The target is a Myb-like DNA-binding domain-containing protein.

Target sequence: MTKELLEQYPDICAELRGLEAEAATVYSDIVTGSRTEFPYTMRTVQICGTAPVSPETAAYMELLRQQKAEIEDFADSLTSPRKRRLVRCVMQHGRRWNVIRRLMGGDKSPDAVRMEFERIFKNF

Starting nanobody (VHH), numbered sequentially along the chain: EVQLVESGGGVVQPGGSLRLSCAASGFTFDDYVLYWYRQAAGIERELIARINDRGNALYVDSVKGRFTISRDNSENTMYLQMNSLRAEDTGLYYCAALHRDAPFNKRNLYWGQGTLVTVSS

Backbone model:
Amino acid sequence: MTKELLEQYPDICAELRGLEAEAATVYSDIVTGSRTEFPYTMRTVQICGTAPVSPETAAYMELLRQQKAEIEDFADSLTSPRKRRLVRCVMQHGRRWNVIRRLMGGDKSPDAVRMEFERIFKNF
Amino acid sequence: EVQLVESGGGVVQPGGSLRLSCAASGFTFDDYVLYWYRQAAGIERELIARINDRGNALYVDSVKGRFTISRDNSENTMYLQMNSLRAEDTGLYYCAALHRDAPFNKRNLYWGQGTLVTVSS
């Protein structure tokens, strides 16, 4: 687990959402007999984000899911409530230390918060 | 108009190293997410690594710690440094590219022709 991987969490989630939305579109077309028309049936599709049609897409979705789970497990493994909260702020906001400092509260500067985050990875 | 050209494949002994290159043209390289896939004979093409438009890399478990993906936007080239090669790494290595805003599917991916890597004693 590295800080560079954790900083990718927003991008990993966004890529997964796009892939899952595309897979849902393909599944809906298959179910409706491939009529490729307006997706008014999308509202009734019960299974979104099912297995993608192509092996290449499936492999990429699996990679992204594995990495997302690794990051989430890391955050959940932290016993310190403050460390866990700080890590989750970085997972949501990336390297926006001015934003993260305000969310964490207290007197620390943005740079002090960044260094606190980096110290978490000294032991991993 | 769009081209991806792999190079650097060859024959190497187990434990050896190779560096693959993927030279790109015909699109704005900086806006693309880039991938390495490989295919052994009789097996489906498998993803091995991805580097996004911000330079952030992801790897499948089978190559983590041994392979390093990188990109040089000034040269419109992606690289794959392969170390500690094993017999199971033998295959045809393809680069692929996708615009960061495009849906990931067969119609939107650009592919290279592949470069052969053979790991044998």

All structures here are computed, so every effect on binding is a prediction rather than a measurement.

If the binder undergoes Y35I/N56L/L58F/P103H, its complex with the target is predicted to form far less readily. In the starting binder, Y35 rests against target Y60, N56 against target Q8, and L58 against target I12, L63 and Q67, while P103 only grazes target E22. The candidate cannot be placed reliably on the target, so its new contacts are unknown and no single substitution can be blamed. The starting design remains the parent sequence.

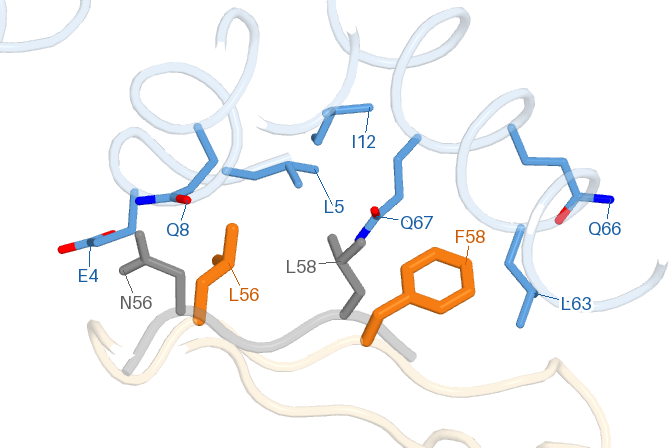
L58F and N56L near target Q8, I12, L63 and Q67, with old side chains in gray, new ones in orange and target residues in blue. Only one of the repeated predictions is pictured each time, with dashes for its possible hydrogen bonds; a bond that most other predictions lack is treated as absent in the text.

Against the parent sequence, Y35F/A57N/Y59F is predicted to make a better binder. F35 in CDR1 still lies against target Y60, so that contact needs no hydroxyl at position 35. In CDR2, N57 keeps the backbone hydrogen bond to target Q8, and F59 stays at the fringe of target L63 and Q67. Binder R50 loses its hydrogen bond to target Q8. These contacts do not explain the gain, and the substitutions are carried forward together.

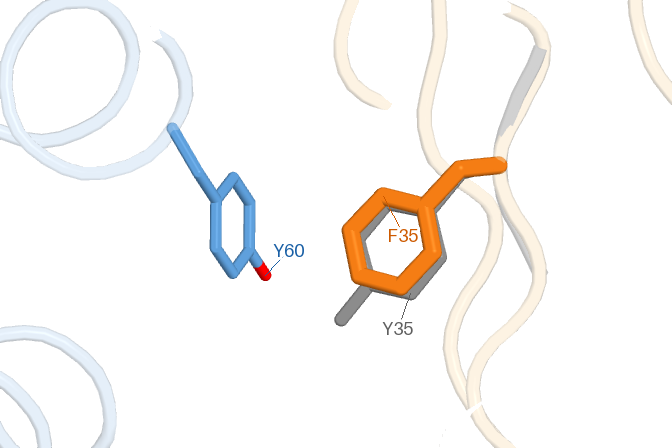
Y35F beside target Y60.

Compared with this new parent sequence, the candidate carrying R50F/N56Y/L58V/A102V shows a large loss of predicted affinity and is set aside. Binder R50 forms a salt bridge with target E15, and both hydrogen-bonds to and leans on target Y60. Phenylalanine can supply neither polar interaction, and valine shortens the side chain at binder position 58. Either could be costly, but there is no dependable model of the complex to check.

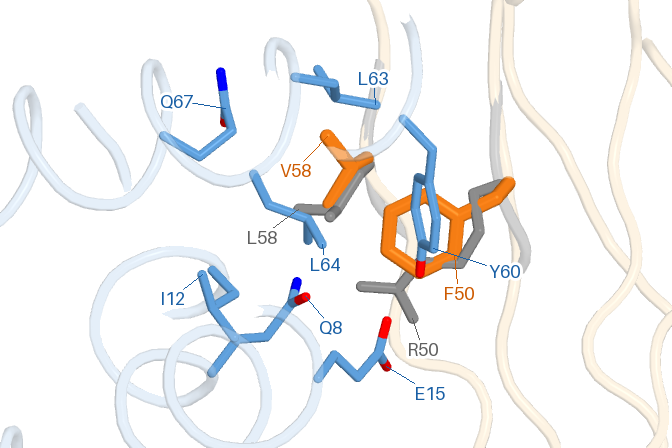
L58V and R50F, overlaid on the parent pose, near target I12, E15, Y60 and L63.

Once N52T/L58I/F59Y is introduced, the modeled interaction weakens, and the parent sequence is kept. Binder position 52 makes no stable contact before or after, and position 59 remains peripheral. I58 still meets target L63 and Q67 but loses target I12. Isoleucine branches closer to the backbone than leucine, so shape may matter here as well as hydrophobicity, although L58I is not tested alone.

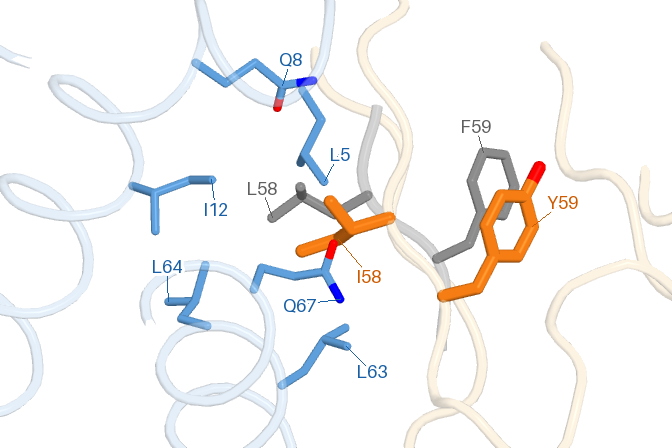
L58I and F59Y near target I12, L63 and Q67.

With R50H/N57H/F104Y applied, binding is expected to be greatly reduced. The candidate has no well-defined binding geometry and is dropped. Histidine is shorter than arginine and mostly neutral, making it an unlikely substitute in the salt bridge from binder R50 to target E15. In CDR3, F104 sits among target L19, E56, T57 and Y60, where tyrosine would have an extra hydroxyl to accommodate.

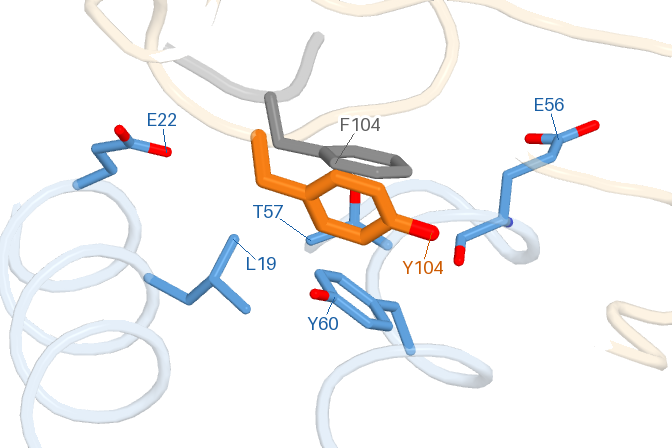
F104Y, overlaid on the parent pose, among target L19, E56, T57 and Y60.

If the binder takes on N52Y/L58K, the complex is expected to form much less readily, so neither substitution is kept. Lysine would bring a charge to the place where binder L58 meets the hydrophobic target residues I12 and L63, and tyrosine adds considerable bulk at binder position 52. Charge burial and crowding are both plausible causes, but the candidate's placement is too uncertain to distinguish them.

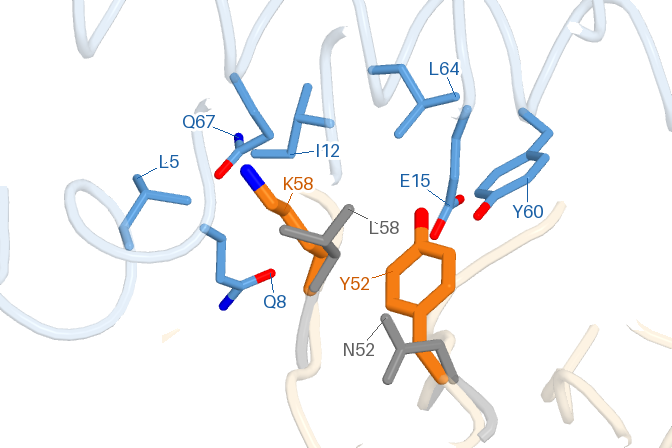
L58K and N52Y, overlaid on the parent pose, near target I12, E15, Y60 and Q67.

Against the parent sequence, F35Y/L58I/L98V/D101E is predicted to give a far poorer binder, and it is discarded. It restores the hydroxyl at binder position 35, next to target Y60, and repeats the isoleucine that earlier missed target I12. Binder L98 and D101 have no persistent target contacts, so any effect of theirs may act through the shape of CDR3. Without a trustworthy complex, the size of the loss is unexplained.

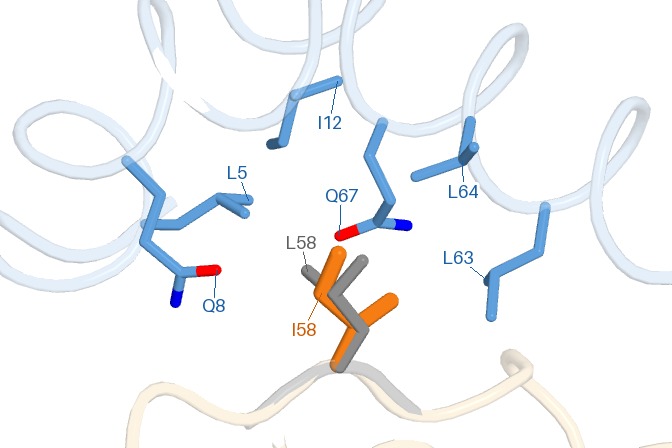
L58I, overlaid on the parent pose, near target I12, L63 and Q67.

In comparison to the parent sequence, the binder carrying R50F/R54N/F59Q/F104Y shows a steep fall in computed affinity. The parent's R50 and R54 pair with target E15 and D11, acidic residues one helical turn apart. Neutral replacements cannot make these salt bridges, which may be why no convincing binding mode emerges, though the other substitutions could contribute. The parent sequence stands.

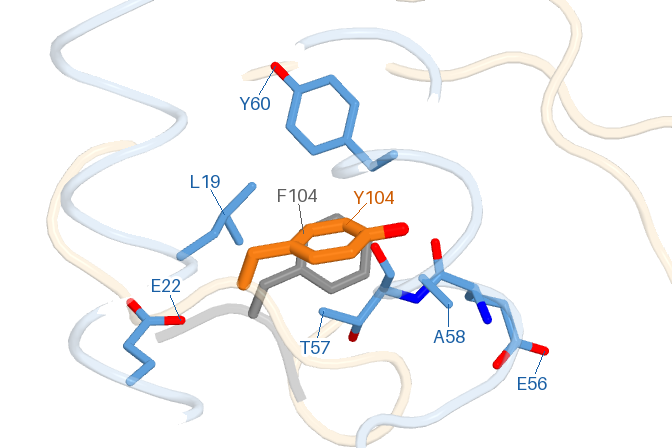
F104Y, overlaid on the parent pose, near target L19, E22, T57 and Y60.

Once R54Y/N56P is introduced, the predicted interaction weakens sharply, and the candidate is dropped. Tyrosine removes the charge that binder R54 offers target D11. Proline replaces binder N56, which lies against target Q8, and its restricted backbone could distort CDR2. Both explanations are inferred from the parent, because the candidate's position on the target is unresolved.

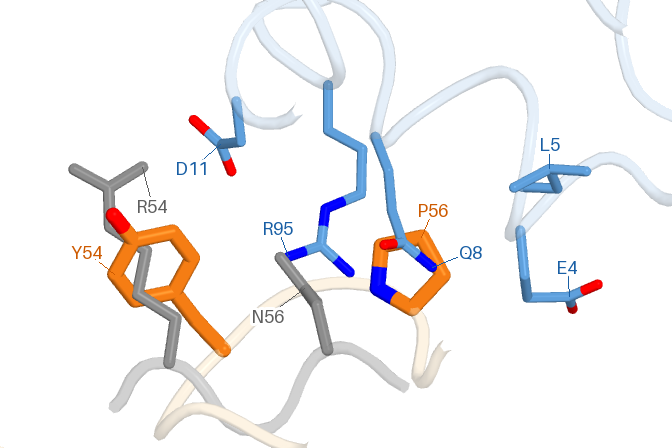
R54Y and N56P, overlaid on the parent pose, near target Q8, D11 and R95.

With F35L/N52Y/R54H applied, modeled binding is severely reduced, and the parent sequence is retained. The binder gives up the aromatic ring facing target Y60 and the arginine paired with target D11, while taking a bulky ring at position 52. No reliable structure shows which change matters most.

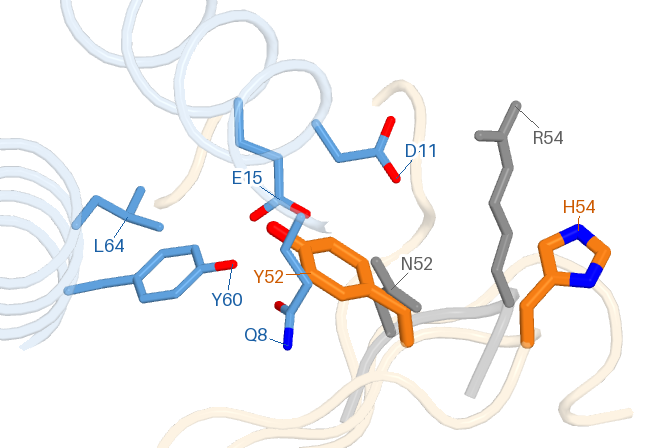
R54H and N52Y, overlaid on the parent pose, near target D11, E15 and Y60.

If the binder undergoes L58K/F104W, its complex is predicted to form far less readily. Both substitutions alter hydrophobic contacts: lysine would put a charge near target I12 and L63, and tryptophan may be too large for the site by target L19 and Y60. The candidate cannot be positioned with confidence and is not carried forward.

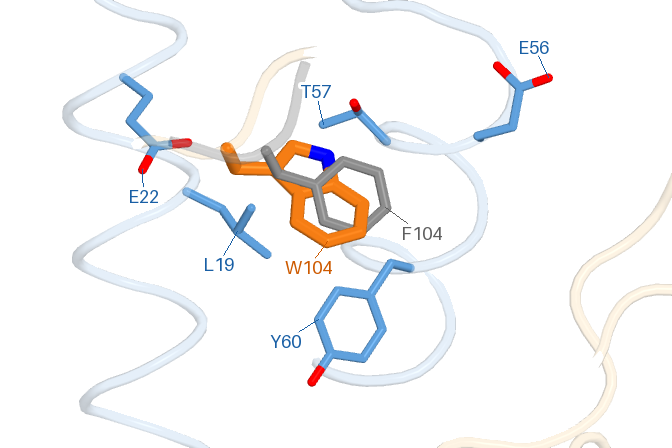
F104W, overlaid on the parent pose, among target L19, E56, T57 and Y60.

Against the parent sequence, N57R/F104V is predicted to yield a far better binder, which becomes the new parent. R57 keeps the backbone hydrogen bond to target Q8. V104 gives up the phenylalanine's packing and merely brushes target E22 and T25. Elsewhere, binder R45 settles against target E56, R50 regains its hydrogen bond to target Q8, and N52 gains one to target D11. Binder K64 loses its salt bridge to target E70 and P103 its contact with target E22, but binder D61 also no longer lies near the like charge of target E70. The gain may come from this wider rearrangement, and neither substitution can be credited alone.

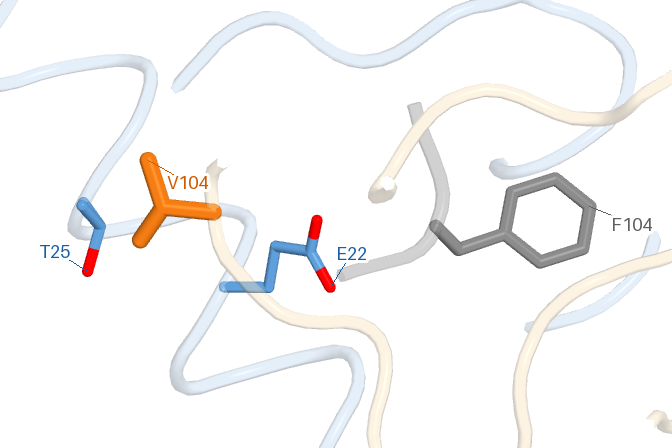
F104V near target E22 and T25, with the earlier binder overlaid on the candidate's pose.

Compared with the parent sequence, the candidate carrying V33L/V104F shows essentially no change in predicted affinity. L33 reaches target E15 more fully than valine does, and F104 again nestles among target L19, E56, T57 and Y60. Binder E44 and L58 gain contact with target P55 and I12, respectively, and binder K64 pairs with target E70 again. Added contacts therefore need not improve the prediction, and the parent sequence is unchanged.

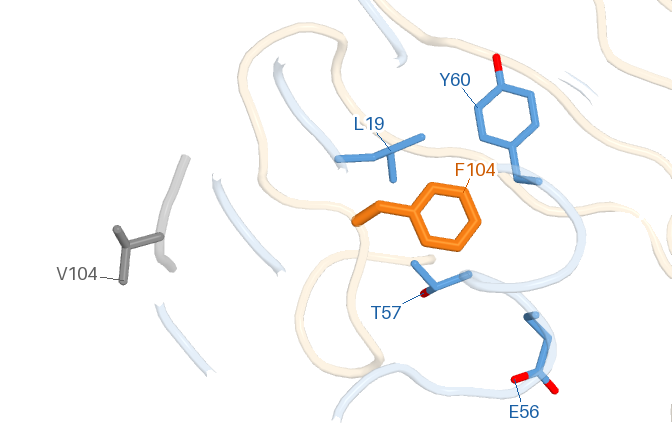
V104F among target L19, E56, T57 and Y60, with the earlier binder overlaid on the candidate's pose.

Once F35V/L109Y is introduced, the computed interaction weakens greatly, and the candidate is set aside. Valine is probably too small to replace the ring of binder F35 against target Y60, consistent with the losses of the candidates bearing isoleucine or leucine there. However, binder L109 only skims target E56 and T57, and without a credible complex, crowding by tyrosine cannot be excluded.

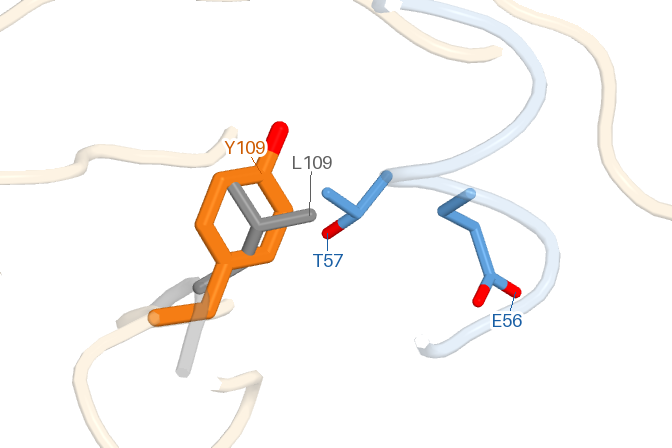
L109Y, overlaid on the parent pose, near target E56 and T57.

With V33L/F35W/V104F/N105S applied, binding is predicted to be enhanced, and this candidate becomes the parent sequence. L33 presses against target E15, W35 offers a broader ring to target Y60, and F104 meets target L19 and T57. S105 lightly touches target E22, whereas the previous parent's N105 has no lasting contact. Binder L58 and P103 also regain target I12 and E22, respectively. Since V33L/V104F by itself makes little difference, the gain probably depends on F35W, N105S or both in this background.

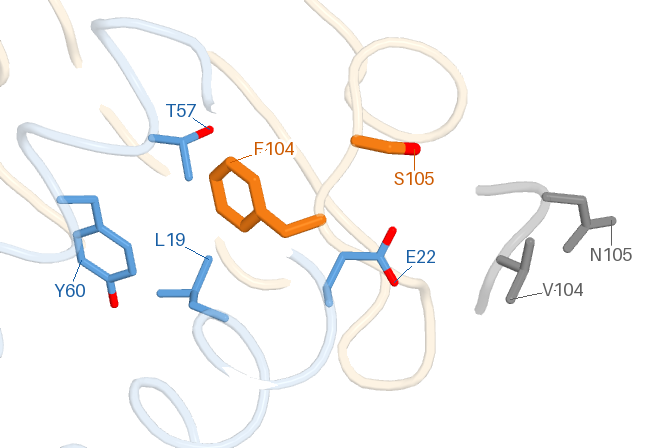
V104F and N105S near target L19, E22 and T57, with the earlier binder overlaid on the candidate's pose.

If the binder undergoes N52Y/N56Q/R57M/F104P, its complex is expected to form much less readily, so the parent sequence is kept. In that parent, N52 hydrogen-bonds to target D11 and E15, and N56 to target D11 and R95. Longer side chains could disrupt this network. Methionine also removes a charge at binder position 57, and proline replaces the ring facing target L19 and T57. The modeled complex is too uncertain to separate these effects.

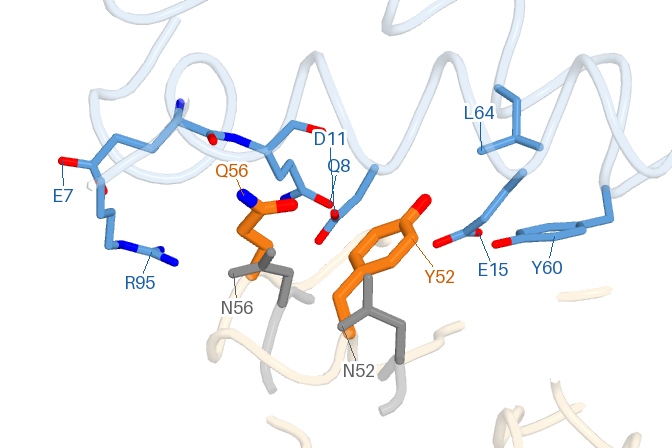
N52Y and N56Q, overlaid on the parent pose, near target Q8, D11, E15 and R95.

The highest-ranked design of the series differs from the start by V33L/Y35W/A57R/Y59F/N105S. It is predicted to bind far better than the start, and its interface is modeled with confidence.

Final sequence: EVQLVESGGGVVQPGGSLRLSCAASGFTFDDYLLWWYRQAAGIERELIARINDRGNRLFVDSVKGRFTISRDNSENTMYLQMNSLRAEDTGLYYCAALHRDAPFSKRNLYWGQGTLVTVSS

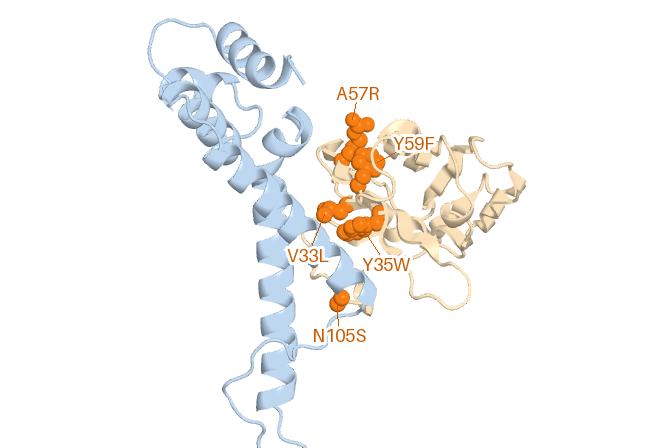
The whole final complex, with the target in pale blue, the binder in pale orange and the side chains that differ from the start as orange spheres.

Against this target, the predictions favor a polar CDR2 beside a hydrophobic patch. Binder R50 and R54 supply positive charges for target E15 and D11, while the short amides N52 and N56 add hydrogen bonds in the same region. Binder position 57 bonds to target Q8 through its backbone and is arginine in the highest-ranked designs. The patch favors leucine at binder position 58, against target I12, L63 and Q67, and tryptophan or phenylalanine at position 35, against target Y60. The framework supports these contacts, with binder L47 against target A59, Y60 and L63, and binder Y37, R45 and W111 around target E56. Binder position 104 accepts either phenylalanine or valine.

The predictions disfavor removing the binder's arginines at 50 and 54, placing tyrosine at 52, replacing N56 or L58, using an aliphatic side chain at 35, and putting tyrosine, tryptophan or proline at 104. Because every candidate combines substitutions, these preferences are inferences, best supported where the same pattern recurs in different backgrounds.